# Reading a nanobody interface on a folate-pathway kinase

A single glutamate, set in a strand of the target, meets several side chains from the starting nanobody's CDR1 loop. Around it lie aromatic residues, a hydrophobic stretch of helix and the end of the target chain. The target is 2-amino-4-hydroxy-6-hydroxymethyldihydropteridine pyrophosphokinase from Helicobacteraceae. Every structure and outcome here is computed, and none rests on a binding measurement.

Target sequence: MIIAPLGENRALCYDKFFPSPFRPSSKRYEVVIGVGGNLGEVPRSLQGLFRALQKAKRVDIISTSPLYYNPAFGYTEQAPFYNATMRLGWSGGYGEFFAYTSYLERRFGRPRKRAFKNAPRSLDIDILFFDGMKIKTPSLTIPHPCWAERDFVLIPLMLDS

Starting nanobody: EVQLLESGGGLVQAGDSLRLSCAASGRSISLYAMGWFRQAPGKEREFVAAISGLGGTTYYADSVKGRFTISRDNAKNTVYLQMNSLKPEDTAIYYCAAHHRLVLVSPETMGGAHYWGQGTQVTVSS

Modelled complex:
């Protein structure tokens, strides 16, 4: 992993999958997710997520940003985060995608052993955009209401290739 | 796959205005940076204007600032170039481009766009 310091406890980190180069998709929808975590080996968890998405029939990976290493937002006593964005092709609807990302959070955010079951999640997935749609349900707001206000979202978005 | 179709070109007199349209199909352009380029006879293709997919930031070549305005209507999946106070040196084929980049931080990035229209001719008589 290549590390480029930015000062103020921030860095850009480059690995095998973050960033990944643009690849077009023929899937029905283009979606953008924010991914991140601050517990355990987060870059390894994000590589696992990337591989799972590569294998999913309903998903194309269009591009990913570098990893952004940063201080915890709003609660400075937490460990620093790794954050990235992923642009995906998706063949289902937005409700199915929300269910799928919730499943991925549980799969990659939970330890497999009992000692890990009590740990906080190591991975969060936020749906930032679902094509050009505006969606508001009790459980889902798209575009994500905070996408423009958070540096850990904006910086990866600006660097997503 | 994004398909782009320009329209609105033609022959006009110096000082006139034209509005170019770029209709996109195949996919929503709401997540794409969009731009206009032009190529005059015997010259290299040059950047004219761009608009970011997110945030709506616009960029203009110095030669067109204050005269040209780029805009987009994501509901109609269309990008526009309003060209005012046209000059003979504005004569060119105008191309629409779509770049997958969500945030456009430099207009030079638009030169690497993956999707291009066929172009529309603008001719400005003196």

Residues are numbered sequentially along each chain, not by an antibody scheme. Each candidate carries one substitution in the nanobody and is compared with the template, the best design so far.

## CDR3 at positions 101 and 102

True or false: Arg101→Pro is predicted to favor binding. False; it is expected to disfavor binding heavily. Arg101 hydrogen-bonds to the backbone of target Met158 and Asp160, whereas the proline candidate finds no reliable pose. Proline cannot donate a hydrogen bond and restricts the loop's shape, and either could explain the loss.

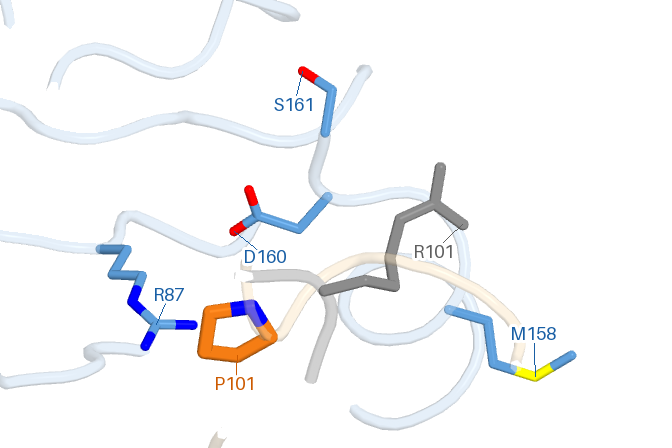
Arg101→Pro laid onto the earlier pose near target Met158 and Asp160, with the old side chain gray, the new one orange and target residues blue. Only one of the repeated predictions is pictured each time, with dashes for its possible hydrogen bonds; the text counts only contacts that most of the models share.

Does predicted binding survive Leu102→Glu intact? No, it weakens drastically. Leu102 rests against Val32 in a target strand, and with glutamate the complex has no dependable arrangement. A charge is probably costly on this nonpolar surface.

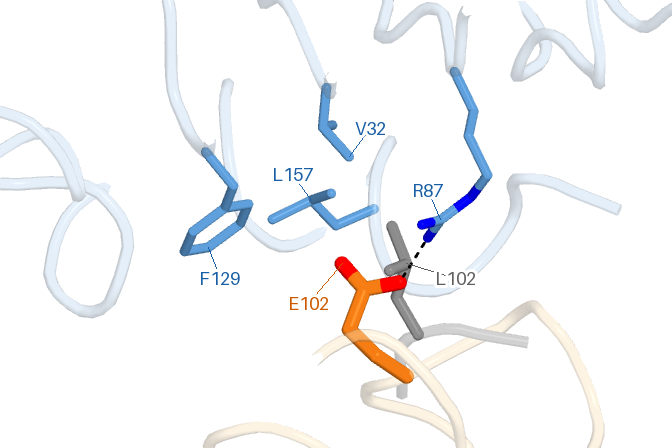
Leu102→Glu, with target Val32, Arg87, Phe129 and Leu157.

Is Leu102→Gly expected to bind worse than the template? Yes, far worse. Glycine leaves no side chain to meet target Val32, and again no convincing pose emerges. It may also loosen the loop, but together the two substitutions suggest a need for hydrophobic bulk.

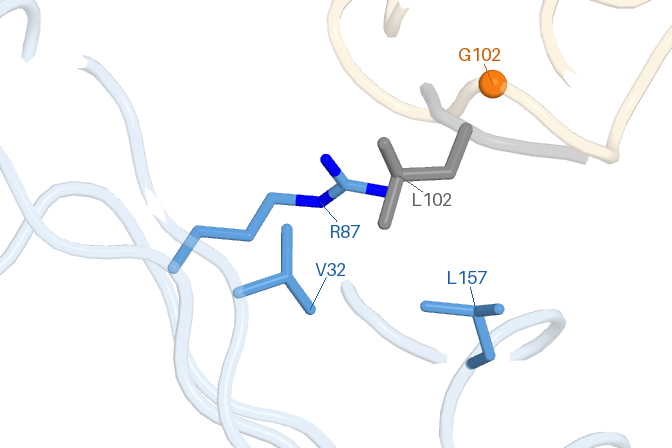
Leu102→Gly, with target Val32, Arg87 and Leu157.

## CDR2 and the aromatic patch

Does Leu54→Phe at least match the template's predicted binding? Yes, and surpasses it. Leucine touches target Phe129 and Trp147, while phenylalanine lies against Phe129, Gly132 and Pro143. The nanobody's Leu31 also gains contact with target Arg87. A broad, flat ring plausibly covers this patch more fully, and Phe54 enters the template.

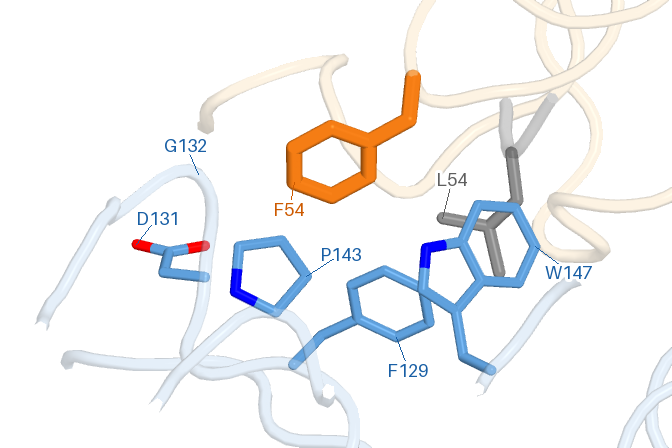
Leu54→Phe, with the old binder laid onto the new pose beside target Phe129, Gly132, Pro143 and Trp147.

## Around the target's Arg87 and Phe22

True or false: His100→Gln would improve modelled binding. False; it stays about the same. His100 contacts target Phe22 and Ser161, bonds to the Ser161 backbone, and uses its own backbone to hydrogen-bond with Arg87. Glutamine keeps the Phe22 and Arg87 interactions but gives up Ser161, which therefore seems a dispensable partner for this position. The template retains histidine.

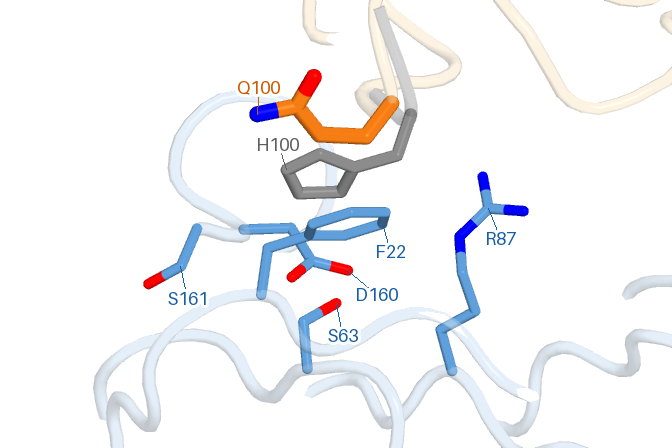
His100→Gln, with target Phe22, Arg87 and Ser161.

Does computed binding come through Leu31→Tyr intact? No, it weakens severely. Leu31, in CDR1, nestles among target Glu30, Arg87, Phe129 and Asp131, with its backbone hydrogen-bonded to Arg87. The tyrosine candidate has no trustworthy pose, perhaps because the longer, rigid side chain cannot fit among these neighbors.

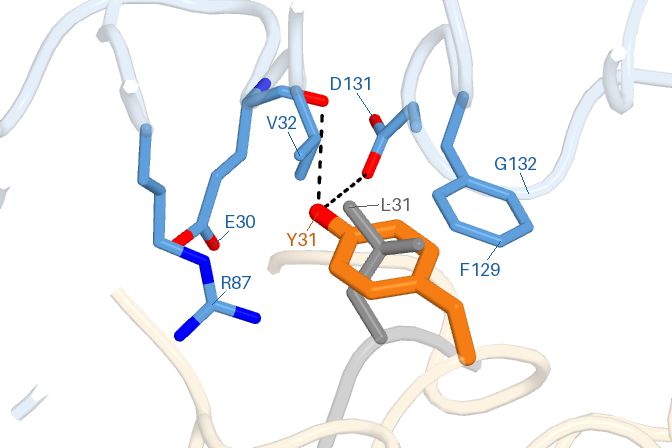
Leu31→Tyr, with target Glu30, Arg87, Phe129 and Asp131.

Is His100→Asp a poorer predicted binder than the template? Yes, much poorer. No reliable pose remains to replace histidine's contacts with target Phe22, Arg87 and Ser161. Since neutral glutamine is tolerated, the negative charge is the likely problem: although Arg87 is close, so is the target's acidic Asp160.

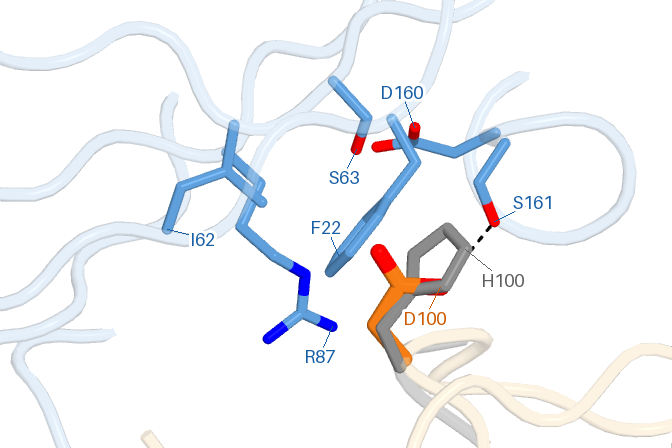
His100→Asp, with target Phe22, Arg87, Asp160 and Ser161.

Suppose a candidate must at least equal the template in predicted binding: does Tyr115→Leu clear that bar? Yes, it roughly matches it. Tyr115, in CDR3, only grazes target Phe22 and Pro24, and leucine makes no lasting contact. Elsewhere, the nanobody's Arg27 adds a hydrogen bond to the backbone of target Arg28. Position 115 appears peripheral, and the tyrosine stays.

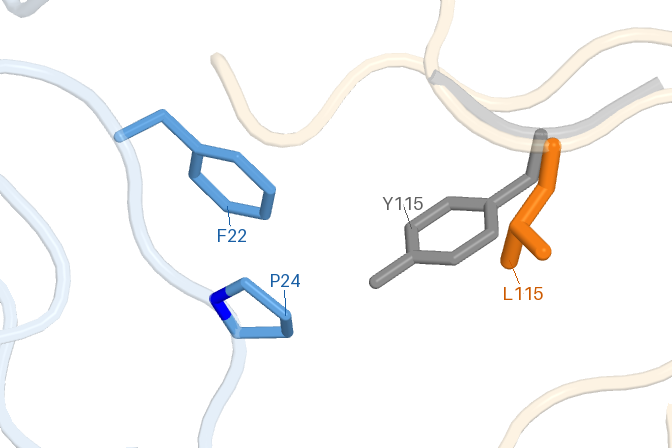
Tyr115→Leu, with target Phe22 and Pro24.

True or false: His100→Ser is expected to strengthen binding. True. Serine keeps the contact with target Phe22 and the backbone hydrogen bond to Arg87, and now also packs against Arg87. It lets go of Ser161, while the nanobody's Leu31 loses its packing against Arg87 and Arg101 loses its bond to target Asp160. The contacts alone do not explain the gain, though a small neutral residue may let the loop settle more comfortably. Ser100 joins Phe54 in the template.

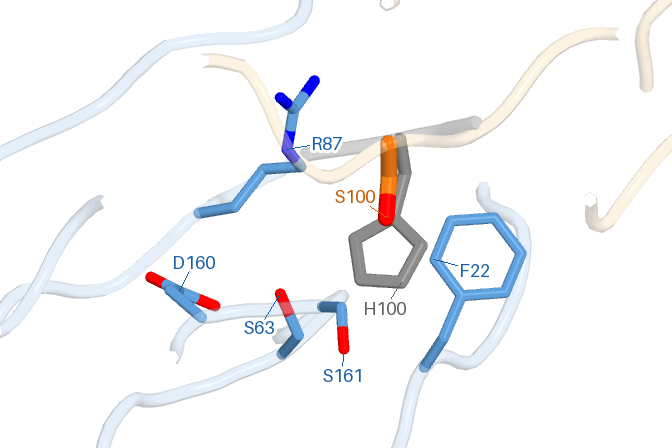
His100→Ser, with target Phe22, Arg87, Asp160 and Ser161.

## CDR3 along the target helix

Does modelled binding withstand Val103→Ala? No, it falls sharply. Valine sits against Leu157 and Met158 of the target helix, but alanine merely brushes Leu154 and Met158. The nanobody's Val105 loses its contact with Met158 too. Valine's branched side chain seems to seat this part of the loop on the helix.

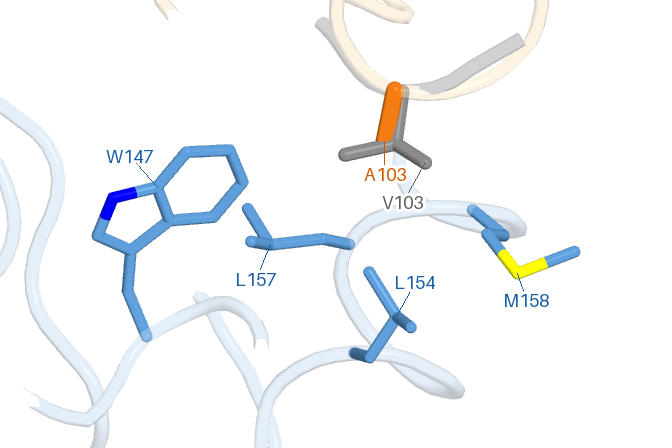
Val103→Ala, with target Leu154, Leu157 and Met158.

With Phe54 and Ser100 in place, is Arg101→Pro predicted to bind worse than the template? Yes, far worse. Arginine here hydrogen-bonds to target Ser161 and the Met158 backbone, and lies along Met158, Leu159 and Ser161. Proline once more yields no credible pose, which points to a problem with proline itself in either setting.

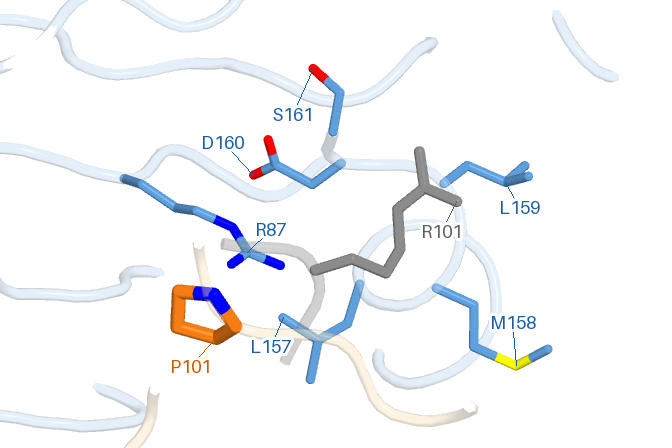
Arg101→Pro, with target Met158, Leu159 and Ser161.

## CDR1 beside the target's Gly132 and Glu30

Does Ser30→Arg reach the template's level of predicted binding? No, it falls short. Serine now scarcely reaches target Gly132. Arginine hydrogen-bonds to that residue's backbone, but also presses against the positively charged Lys134. The nanobody's Glu1 and Arg27 gain hydrogen bonds to the target backbone, and its Phe54 trades target Phe129 for Ala148. Charge repulsion and the lost aromatic contact may outweigh the new bonds.

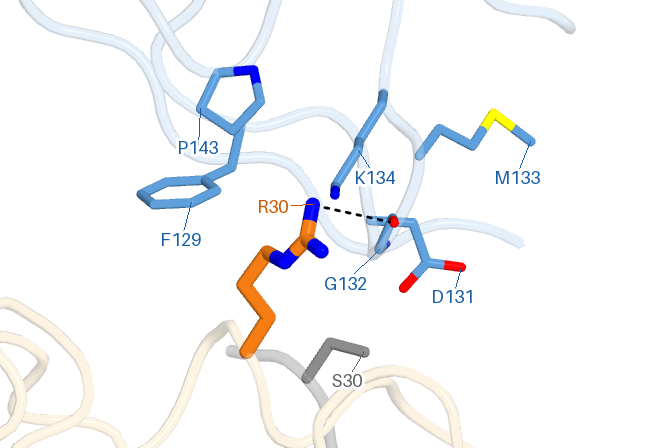
Ser30→Arg, with target Phe129, Gly132 and Lys134.

True or false: Tyr32→Asp would help computed binding. False; it hurts greatly. The nanobody's Tyr32 both leans on target Glu30 and hydrogen-bonds to it, and with aspartate no dependable pose is found. The substitution removes the ring and its hydroxyl while probably bringing two negative charges together.

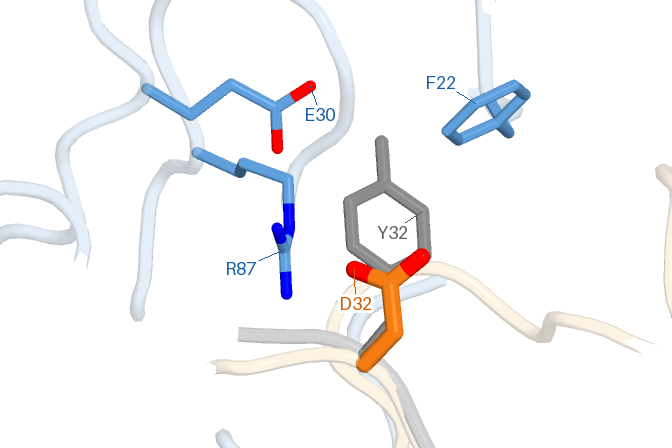
Tyr32→Asp laid onto the earlier pose, with target Phe22, Glu30 and Arg87.

Is predicted binding preserved with Tyr32→Phe? No, it weakens. Phenylalanine cannot make the hydrogen bond to target Glu30 and is left only in faint contact with it. Because the two side chains differ only by a hydroxyl, that group appears to hold the ring against the glutamate.

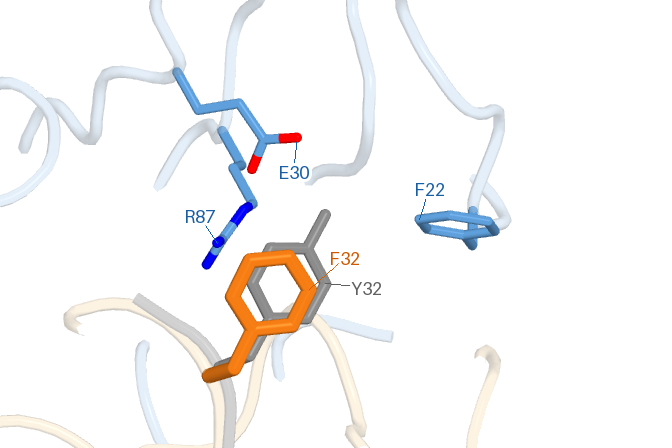
Tyr32→Phe, with target Phe22, Glu30 and Arg87.

Is Tyr32→Val worse than the template in modelled binding? Yes, by a wide margin. Valine offers target Glu30 neither a hydroxyl nor a ring, and the candidate has no convincing pose. The milder loss with phenylalanine suggests that the ring contributes in its own right.

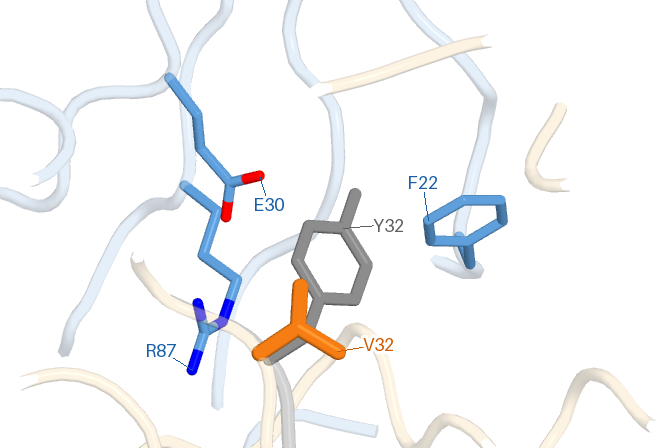
Tyr32→Val, with target Phe22, Glu30 and Arg87.

## CDR3 and the end of the target chain

Is Arg101→Asn expected to bind at least as well as the template? Yes, and better. Asparagine keeps the hydrogen bond to the target's Met158 backbone and the packing against Met158 and Ser161, but drops the Leu159 contact and the bond to Ser161. The nanobody's Leu104 replaces Val105 against Met158, and its Tyr32 gains contact with target Phe22. Unlike proline, asparagine can donate a hydrogen bond, and it may do so at less cost than long, flexible arginine. Asn101 is carried forward.

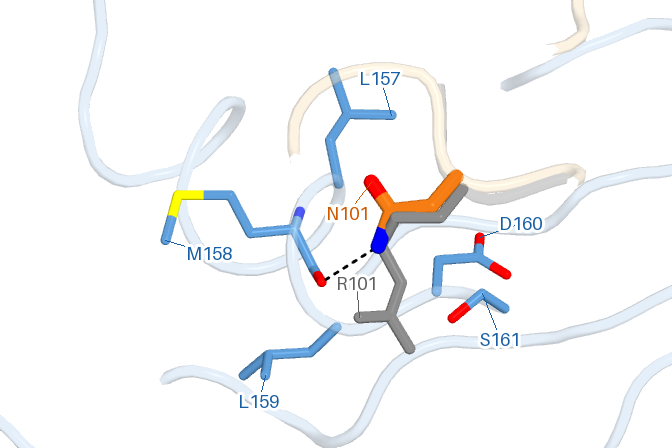
Arg101→Asn, with target Met158, Leu159 and Ser161.

## The resulting complex

The best design carries Leu54→Phe + His100→Ser + Arg101→Asn. It is predicted to bind far better than the starting nanobody, with a confidently modelled interface.

Final nanobody: EVQLLESGGGLVQAGDSLRLSCAASGRSISLYAMGWFRQAPGKEREFVAAISGFGGTTYYADSVKGRFTISRDNAKNTVYLQMNSLKPEDTAIYYCAAHSNLVLVSPETMGGAHYWGQGTQVTVSS

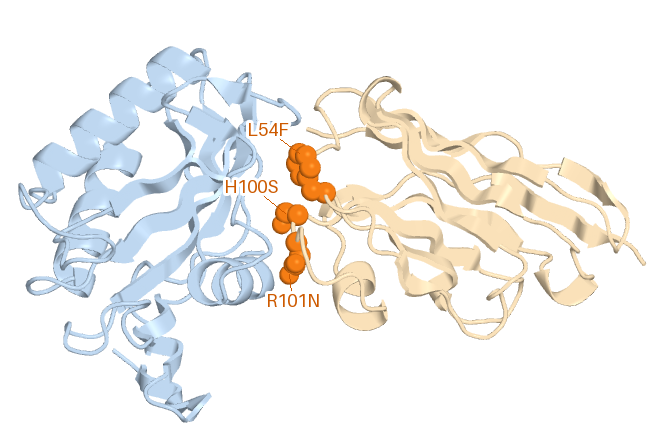
The whole final complex, with the target pale blue, the binder pale orange and the side chains that differ from the start as orange spheres.

## What this target wants from a binder

In CDR1, the predictions favor tyrosine at position 32, with both ring and hydroxyl meeting target Glu30, and leucine over tyrosine at 31. The nanobody's Arg27 also forms a salt bridge with that glutamate, though no candidate tests its importance. In CDR2, they favor phenylalanine at 54, which in the final model lies against target Phe129, Pro143 and Trp147.

In CDR3, they favor small, neutral serine at 100 beside target Phe22 and Arg87, and a compact hydrogen-bond donor at 101 facing the Met158 backbone. Hydrophobic side chains should follow: leucine at 102, which ends up against target Phe129, and valine at 103, against Leu157 and Met158. Position 115 accepts either tyrosine or leucine.

The predictions argue against proline at nanobody position 101, acidic residues at 32, 100 and 102, arginine at 30 beside target Lys134, and shrinking the side chains at 32, 102 or 103.